The target is a bacterial mobilisation domain-containing protein from Bacteroidales, possibly a single domain of it, and the binder is a 69-residue minibinder. Every structure and binding effect here is a computed estimate that still awaits experimental testing.

Target sequence: METPKKTYSKQGGRPKVGIGRIRKYVVSTRLSPERKLRFSALCREAGQPPAEVLRQLIDRGTVRARITREQLDFMAQLKGVARNLNQLTRLANVKGLAAVRARHAAIVTAIEKLLKQICDGR

Starting binder: MSELERLKREVLGRFMEHLAITDAFLDREERRGDDDDDDDEEDDREIIDEGFEDFDESLEEYEELYERQ

Computed backbone of the complex, before any changes:
Amino acid sequence: METPKKTYSKQGGRPKVGIGRIRKYVVSTRLSPERKLRFSALCREAGQPPAEVLRQLIDRGTVRARITREQLDFMAQLKGVARNLNQLTRLANVKGLAAVRARHAAIVTAIEKLLKQICDGR
Amino acid sequence: MSELERLKREVLGRFMEHLAITDAFLDREERRGDDDDDDDEEDDREIIDEGFEDFDESLEEYEELYERQ
């Protein structure tokens, strides 16, 4: 920083730009021809420069959520549980229904814990 | 609602249905007396298997979406 930072109070001495509004970060990407045409059309329709159009899309837009590996692993766990539940019903013809029921209750408890994590907005 | 969110809700819903079906089946088996009716067992088996297949079908769709993304 080679310039003096001496400031005088002018209109109440407040800067108009807060630290959260400083444009500090850069994002770049390559676009397919289709996306370039679509983006160019958005800029023309808005009558605004590309940087401003991008900022508005971030502020007002949504992105399609992707399935994470963690979510896929969770669904794989549900499939294993579903298979185990099905197998448990096949053992109902065998003596020891109390043991089958105990296993079922334990499975239900584990499921409730897993599903509670999802309901809590994870 | 997005396709992803709709599919996720469907998978979880069909899982919960399968869970409820198996739980109801075990409750019926605990209450059954000397009345062992093979037709009732075949009907129960069909309901349970169909519930699992419905869940599995929705989960396959979810897995296919993951592979395409």
């Amino acid at each position: 920083m080679e310039t003096p930072k001496k400031t005088y109070s002018k209109q109440g001495g407040r800067p108009k730009v807060g630290i959260g509004r400083i444009r500090k970060y850069v994002v770049s990407t390559r676009l397919s021809p289709e996306r370039k045409l679509r983006f160019s059309a958005l800029c023309r329709e808005a009558g605004q420069p590309p940087a401003e159009v991008l900022r508005q899309l971030i502020d007002r837009g949504t992105v399609r959520a992707r399935i994470t590996r963690e979510q896929l692993d969770f669904m794989a766990q549900l499939k294993g549980v579903a298979r185990n539940l099905n197998q448990l019903t096949r053992l109902a013809n065998v003596k020891g229904l109390a043991a089958v029921r105990a296993r079922h209750a334990a499975i239900v408890t584990a499921i409730e814990k897993l599903l509670k994590q999802i309901c809590d907005g994870r | 609602m997005s396709e992803l969110e709709r599919l996720k809700r469907e998978v979880l819903g069909r899982f919960m249905e399968h869970l409820a079906i198996t739980d109801a089946f075990l409750d019926r088996e605990e209450r059954r007396g000397d009345d062992d009716d093979d037709d009732d067992e075949e009907d129960d088996r069909e309901i349970i298997d169909e519930g699992f297949e419905d869940f599995d079908e929705s989960l396959e769709e979810y897995e296919e979406l993951y592979e395409r993304q």

The binder lays two helices along a mostly helical face of the target. The first sets F15 and L19 against a hydrophobic patch around target I111, while the second brings F52 and F55 to target A82. Acidic binder side chains pair with target K79, R90 and R101, and both ends of the binder meet the target's loop around I67. Each candidate is made from, and compared with, the best design so far, called the parent sequence.

Binder Y62 rests against target I67, L72 and M75, and Y66 against target I67 and L72. As a quick check, are Y62W and Y66R together a predicted gain, loss or wash?

Result: A large loss. The model no longer places the binder reliably. Tryptophan may crowd this hydrophobic patch and arginine may cover it poorly, but their effects cannot be separated.

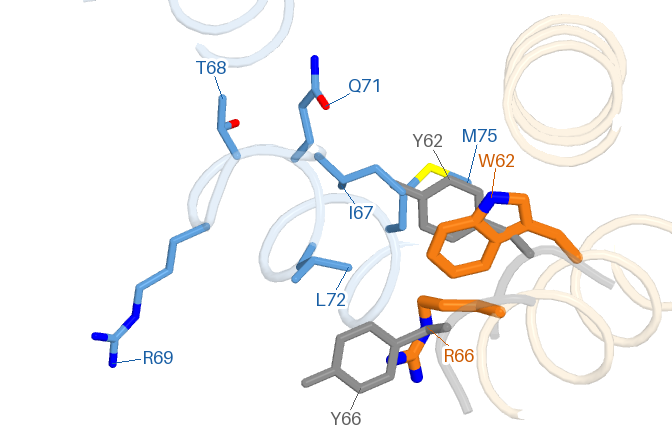
Y62W and Y66R near target I67, L72 and M75, with old side chains in gray, new ones in orange and target residues in blue. Here and below, any dashes link polar atoms that lie close in one sampled model; the text follows the consensus of the predictions, so the two can differ.

Binder F15 nestles among target L78, V81, A82 and I111, and D56 forms a salt bridge with target K79. Could F15I with D56R weaken the interaction?

Result: Yes, it likely weakens it greatly, and no dependable binding geometry emerges. Isoleucine probably fills less space than the ring, while arginine would put a positive charge beside a lysine.

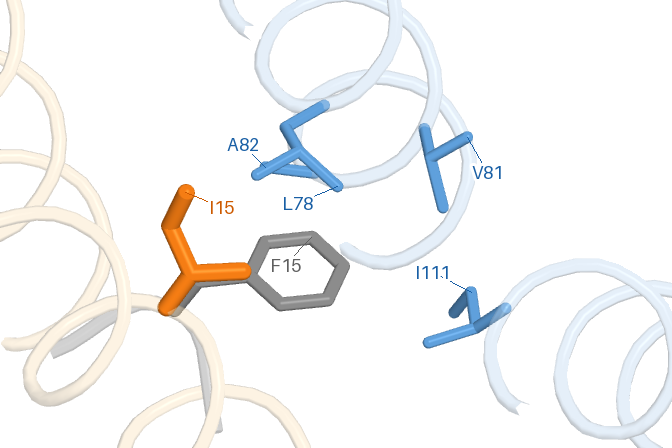
F15I overlaid on the parent's pose, with target L78, V81, A82 and I111.

The next candidate changes the same F15 along with binder L65, which touches target I67. Do F15V and L65Y leave affinity intact?

Result: No, predicted affinity drops sharply, and the binder's position is uncertain. Two losses involving a smaller residue at 15 suggest that the ring matters, although the bulkier Y65 could contribute.

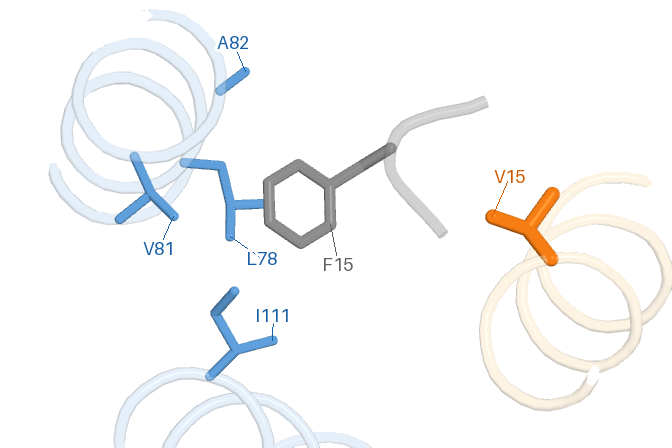
F15V overlaid on the parent's pose, with target L78, V81, A82 and I111.

Binder D49 pairs with target R90, and Y62 covers target I67, L72 and M75. What is the verdict on D49S with Y62F: tighter, looser or the same?

Result: Much looser, by prediction, with no trustworthy arrangement of the complex. Serine gives up the charge that complements the arginine, and phenylalanine lacks tyrosine's hydroxyl. Either could be responsible.

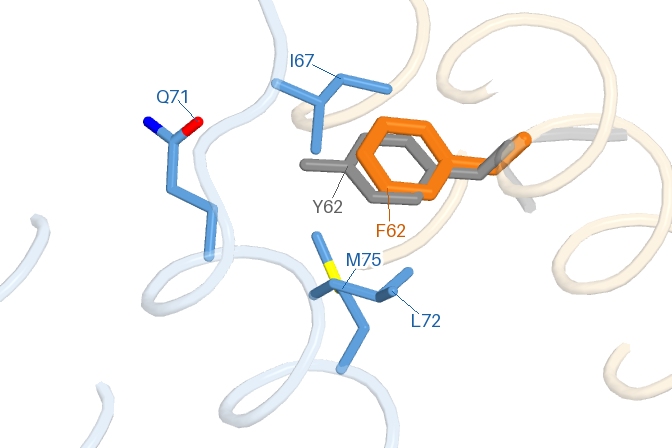
Y62F overlaid on the parent's pose, with target I67, Q71, L72 and M75.

Binder I48 leans on target T89, and D56 pairs with target K79. Are I48Y and D56T a gain, a loss or a wash?

Result: A predicted loss. Y48 touches target N86 and T89 and hydrogen-bonds to the N86 backbone, but T56 makes no lasting contact. Binder E29 reaches target L97, while F15, L19 and T22 each lose some packing. The missing salt bridge and a shift of the first helix may outweigh the additions.

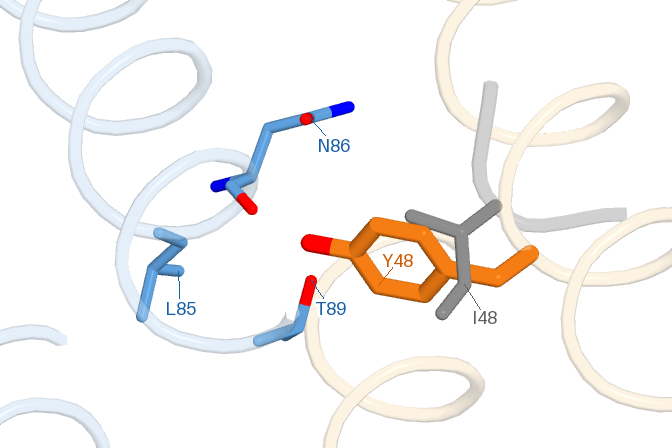
I48Y beside target L85, N86 and T89.

Binder E41 only grazes target N93, while I48 sits against target T89. Could E41D and I48V weaken the interaction?

Result: Unlikely; it should stay similar, and the parent sequence stands. D41 remains peripheral, V48 still meets target T89, and binder R45 now rests there too. Valine appears large enough for this spot.

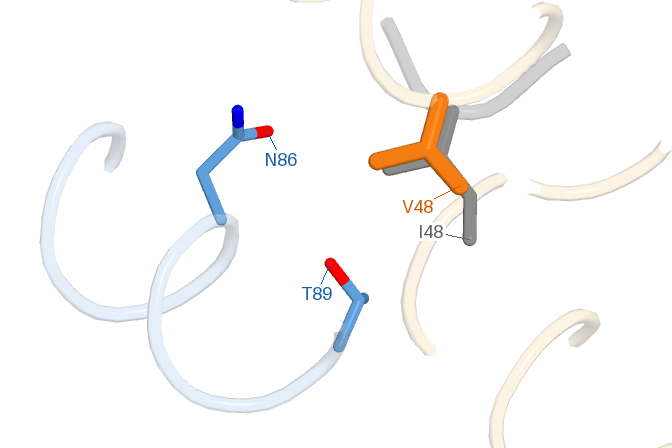
I48V beside target N86 and T89.

Binder R45 hydrogen-bonds to target N86 and T89 and lies against target R90, another positive charge. I48 touches target T89. Do R45Q and I48V leave affinity where it is?

Result: No, predicted affinity increases, and both changes enter the parent sequence. Q45 hydrogen-bonds to target T89 and N93, and V48 keeps its contact. New hydrogen bonds also link binder D23 to target H104 and binder D49 to target N86. Since I48V made little difference alongside E41D, R45Q is the likelier cause, probably because it removes repulsion while still offering hydrogen bonds.

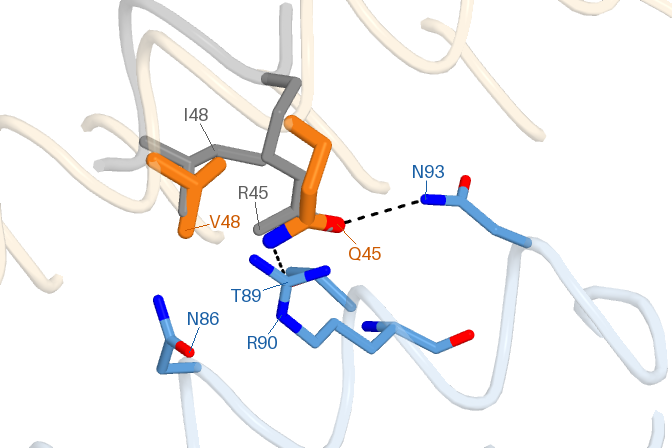
R45Q and I48V with target N86, T89, R90 and N93.

Binder H18 touches target A82 and L85 and hydrogen-bonds to the A82 backbone, while Y66 lies over target I67 and L72. Do H18E and Y66F make binding tighter, looser or the same?

Result: Far looser in the model, which cannot settle on a placement. Glutamate normally cannot donate a hydrogen bond to a backbone carbonyl as histidine can, though losing the Y66 hydroxyl may also matter.

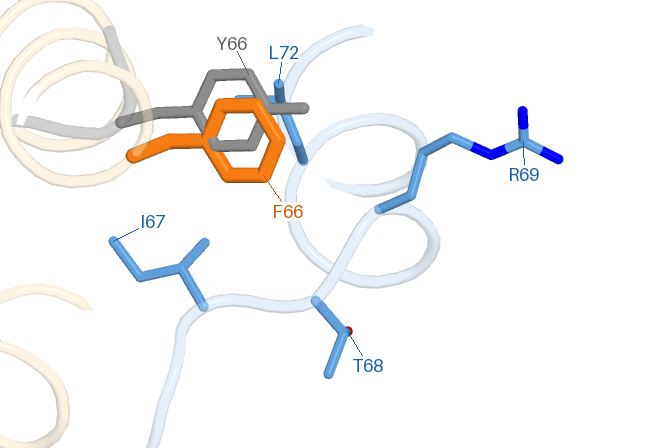
Y66F near target I67, T68, R69 and L72.

Binder D23 hydrogen-bonds to target H104, and E41 is at the fringe of target N93. Are D23Q and E41I a gain, a loss or a wash?

Result: A predicted wash, so neither is kept. Q23 merely brushes target H104 and V108, while I41 settles against target N93. The hydrogen bond may be dispensable, or the new packing may offset its loss.

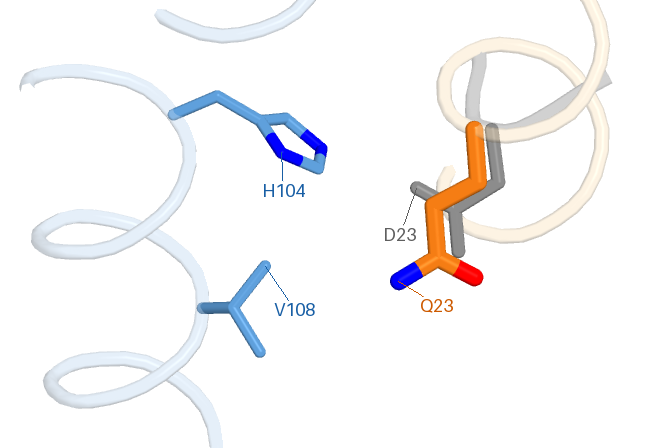
D23Q near target H104 and V108.

Binder L4 fits against target A65, R66 and I67, and V11 against target M75. Could L4V and V11E weaken the interaction?

Result: Yes, a severe weakening is predicted, and the docking becomes unreliable. Valine has less reach toward the loop, and glutamate would bring a charge against a hydrophobic methionine.

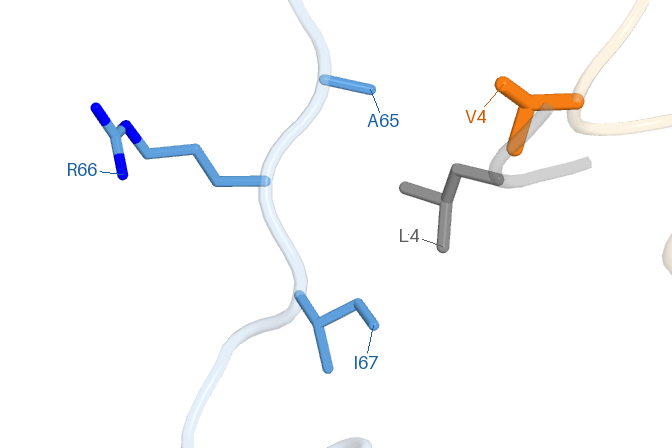
L4V overlaid on the parent's pose, with target A65, R66 and I67.

Binder V11 again starts against target M75, and E41 just within reach of target N93. Do V11N and E41D leave affinity intact?

Result: No, computed affinity falls steeply. N11 still touches target M75, D41 stays marginal, and binder F52 gains contact with target N86, so the contacts alone do not explain it. E41D was tolerated earlier, which points to V11N: a polar amide is probably costly to bury against methionine.

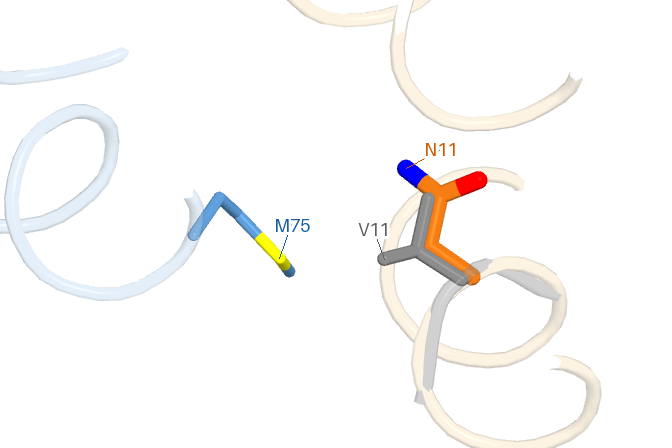
V11N beside target M75.

Binder K8 skims target M75, and L26 contacts target L97 and H104. What is the verdict on K8Q with L26W: tighter, looser or the same?

Result: Tighter, by prediction, and both changes join the parent sequence. Q8 only brushes target Q71, but W26 spreads across target L88, T89, A92, L97, V100 and H104, and hydrogen-bonds to H104. Binder F25 and F52 gain contacts with target N93 and N86, respectively. Binder H18 and L19 leave target L85, and D23 loses its hydrogen bond. The large indole probably fills a pocket that leucine left partly empty, although it is not tested apart from K8Q.

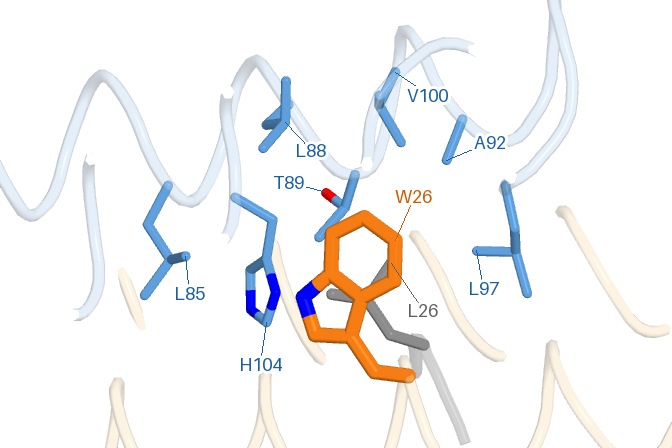
L26W among target L85, L88, T89, A92, L97, V100 and H104.

Binder V11 meets target M75, whereas E67 has no persistent partner on the target. Are V11I and E67R a gain, a loss or a wash?

Result: A wash in the prediction, and the parent sequence stays. I11 keeps the methionine contact and R67 remains free. Binder Q8 reaches target M75 and E63 pairs with target K79, while L65 leaves target I67. Set against the losses with glutamate and asparagine, this suggests that position 11 needs to be hydrophobic.

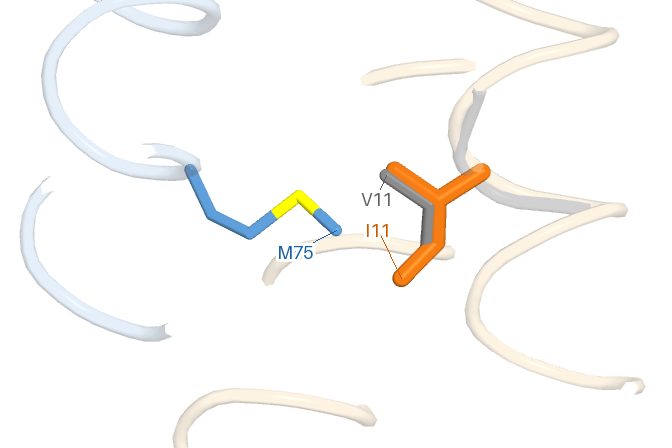
V11I beside target M75.

Binder M16 touches target L115, and D49 both hydrogen-bonds to target N86 and pairs with target R90. Could M16K and D49R weaken the interaction?

Result: Yes, it likely weakens it a great deal. K16 holds no stable contact, and R49 hardly reaches either former partner. Binder F25 lets go of target N93, and Q45 loses its hydrogen bonds to target N93 and the R90 backbone. Charge repulsion at 49 and lost hydrophobic contact at 16 are both plausible causes.

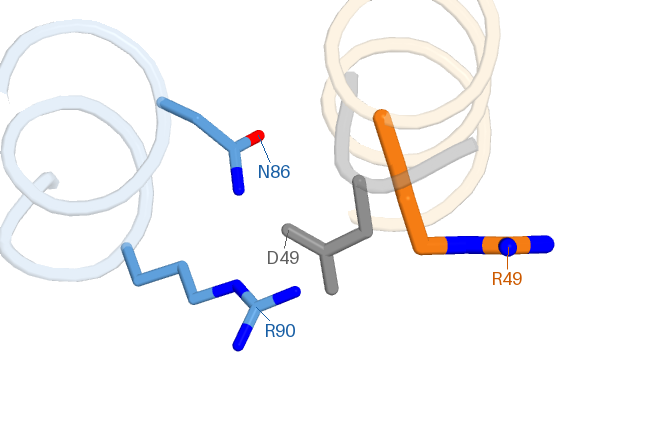
D49R near target N86 and R90.

Binder T22 rests on target L85, and E67 makes no regular contact with the target. Do T22S and E67R leave affinity intact?

Result: Yes, predicted affinity is about the same, and neither is adopted. S22 still touches target L85 and R67 again finds no partner. Threonine's methyl group seems to add little here.

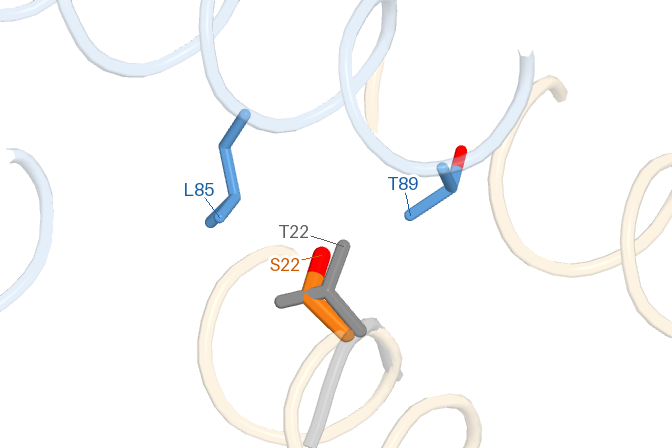
T22S near target L85 and T89.

Binder L4 lies along target A65, R66 and I67, while D44 has no consistent target contact. Do L4I and D44W make binding tighter, looser or the same?

Result: About the same in the model, so the parent sequence remains. I4 preserves the loop contacts and W44 does not engage, though binder W26 slips off target T89. Isoleucine apparently substitutes for leucine, and a large ring seems to offer nothing without a surface to meet.

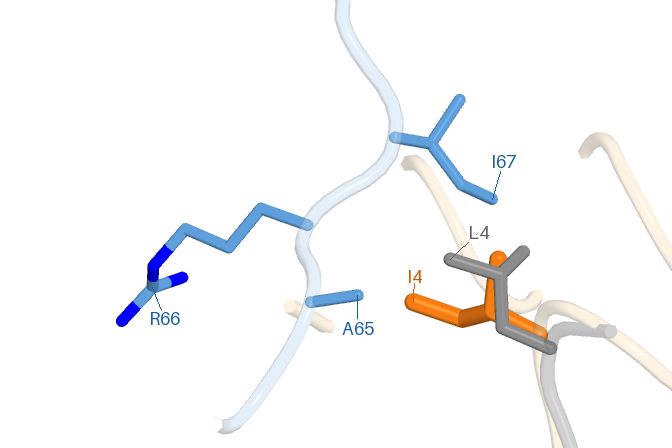
L4I against target A65, R66 and I67.

Binder D49 engages target N86 and R90, and L59 lies against target M75 and K79. Are D49A and L59W a gain, a loss or a wash?

Result: A large predicted loss. W59 keeps leucine's contacts, adds target A76 and hydrogen-bonds to the M75 backbone, but A49 loses its polar interactions. Binder Q8 and E41 gain contacts, while F25 and W26 shed some and E30 loses its salt bridge to target R101. Every candidate replacing D49 fares badly, which implicates the acid, though each carries a second change.

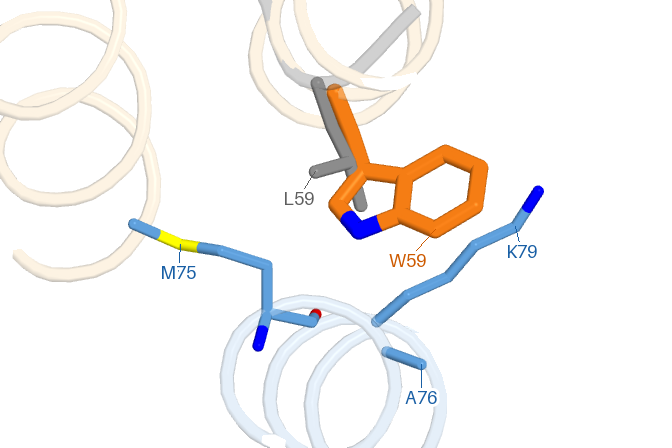
L59W beside target M75, A76 and K79.

The best design overall carries K8Q, L26W, R45Q and I48V. It has a confidently modelled interface and is predicted to bind better than the start.

Final binder: MSELERLQREVLGRFMEHLAITDAFWDREERRGDDDDDDDEEDDQEIVDEGFEDFDESLEEYEELYERQ

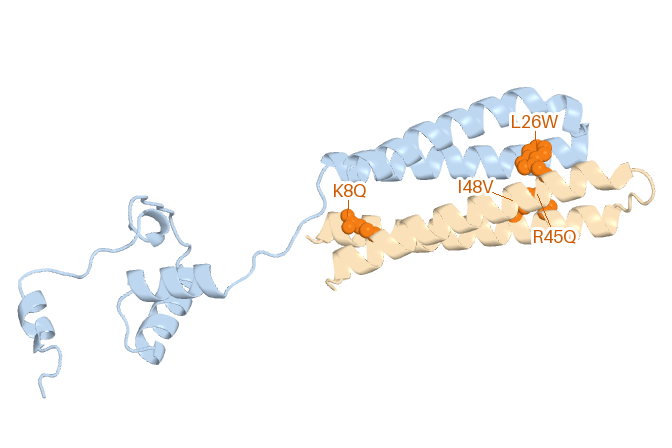
The final complex, with the target in pale blue, the binder in pale orange and the changed side chains as orange spheres.

Because the changes come in pairs, lessons about single positions are inferences. The predictions favor a hydrophobic strip on the binder: leucine or isoleucine at 4 for the target's loop, valine or isoleucine at 11 for target M75, phenylalanine at 15 for target L78, A82 and I111, and tryptophan at 26 for the pocket between target L88 and H104. They also favor keeping binder M16, H18, Y62 and Y66. Binder F52 and F55 sit centrally in the interface but are never varied.

Around the target's positive charges, the predictions favor acids at binder 49 and 56, facing target R90 and K79, and neutral glutamine at 45, with valine or isoleucine nearby at 48. Binder positions 22, 23, 41, 44 and 67 appear more forgiving. What the predictions discourage is a polar residue at 11, a smaller one at 15, a positive charge facing target R90 or K79, and giving up a salt bridge while adding aromatic bulk elsewhere.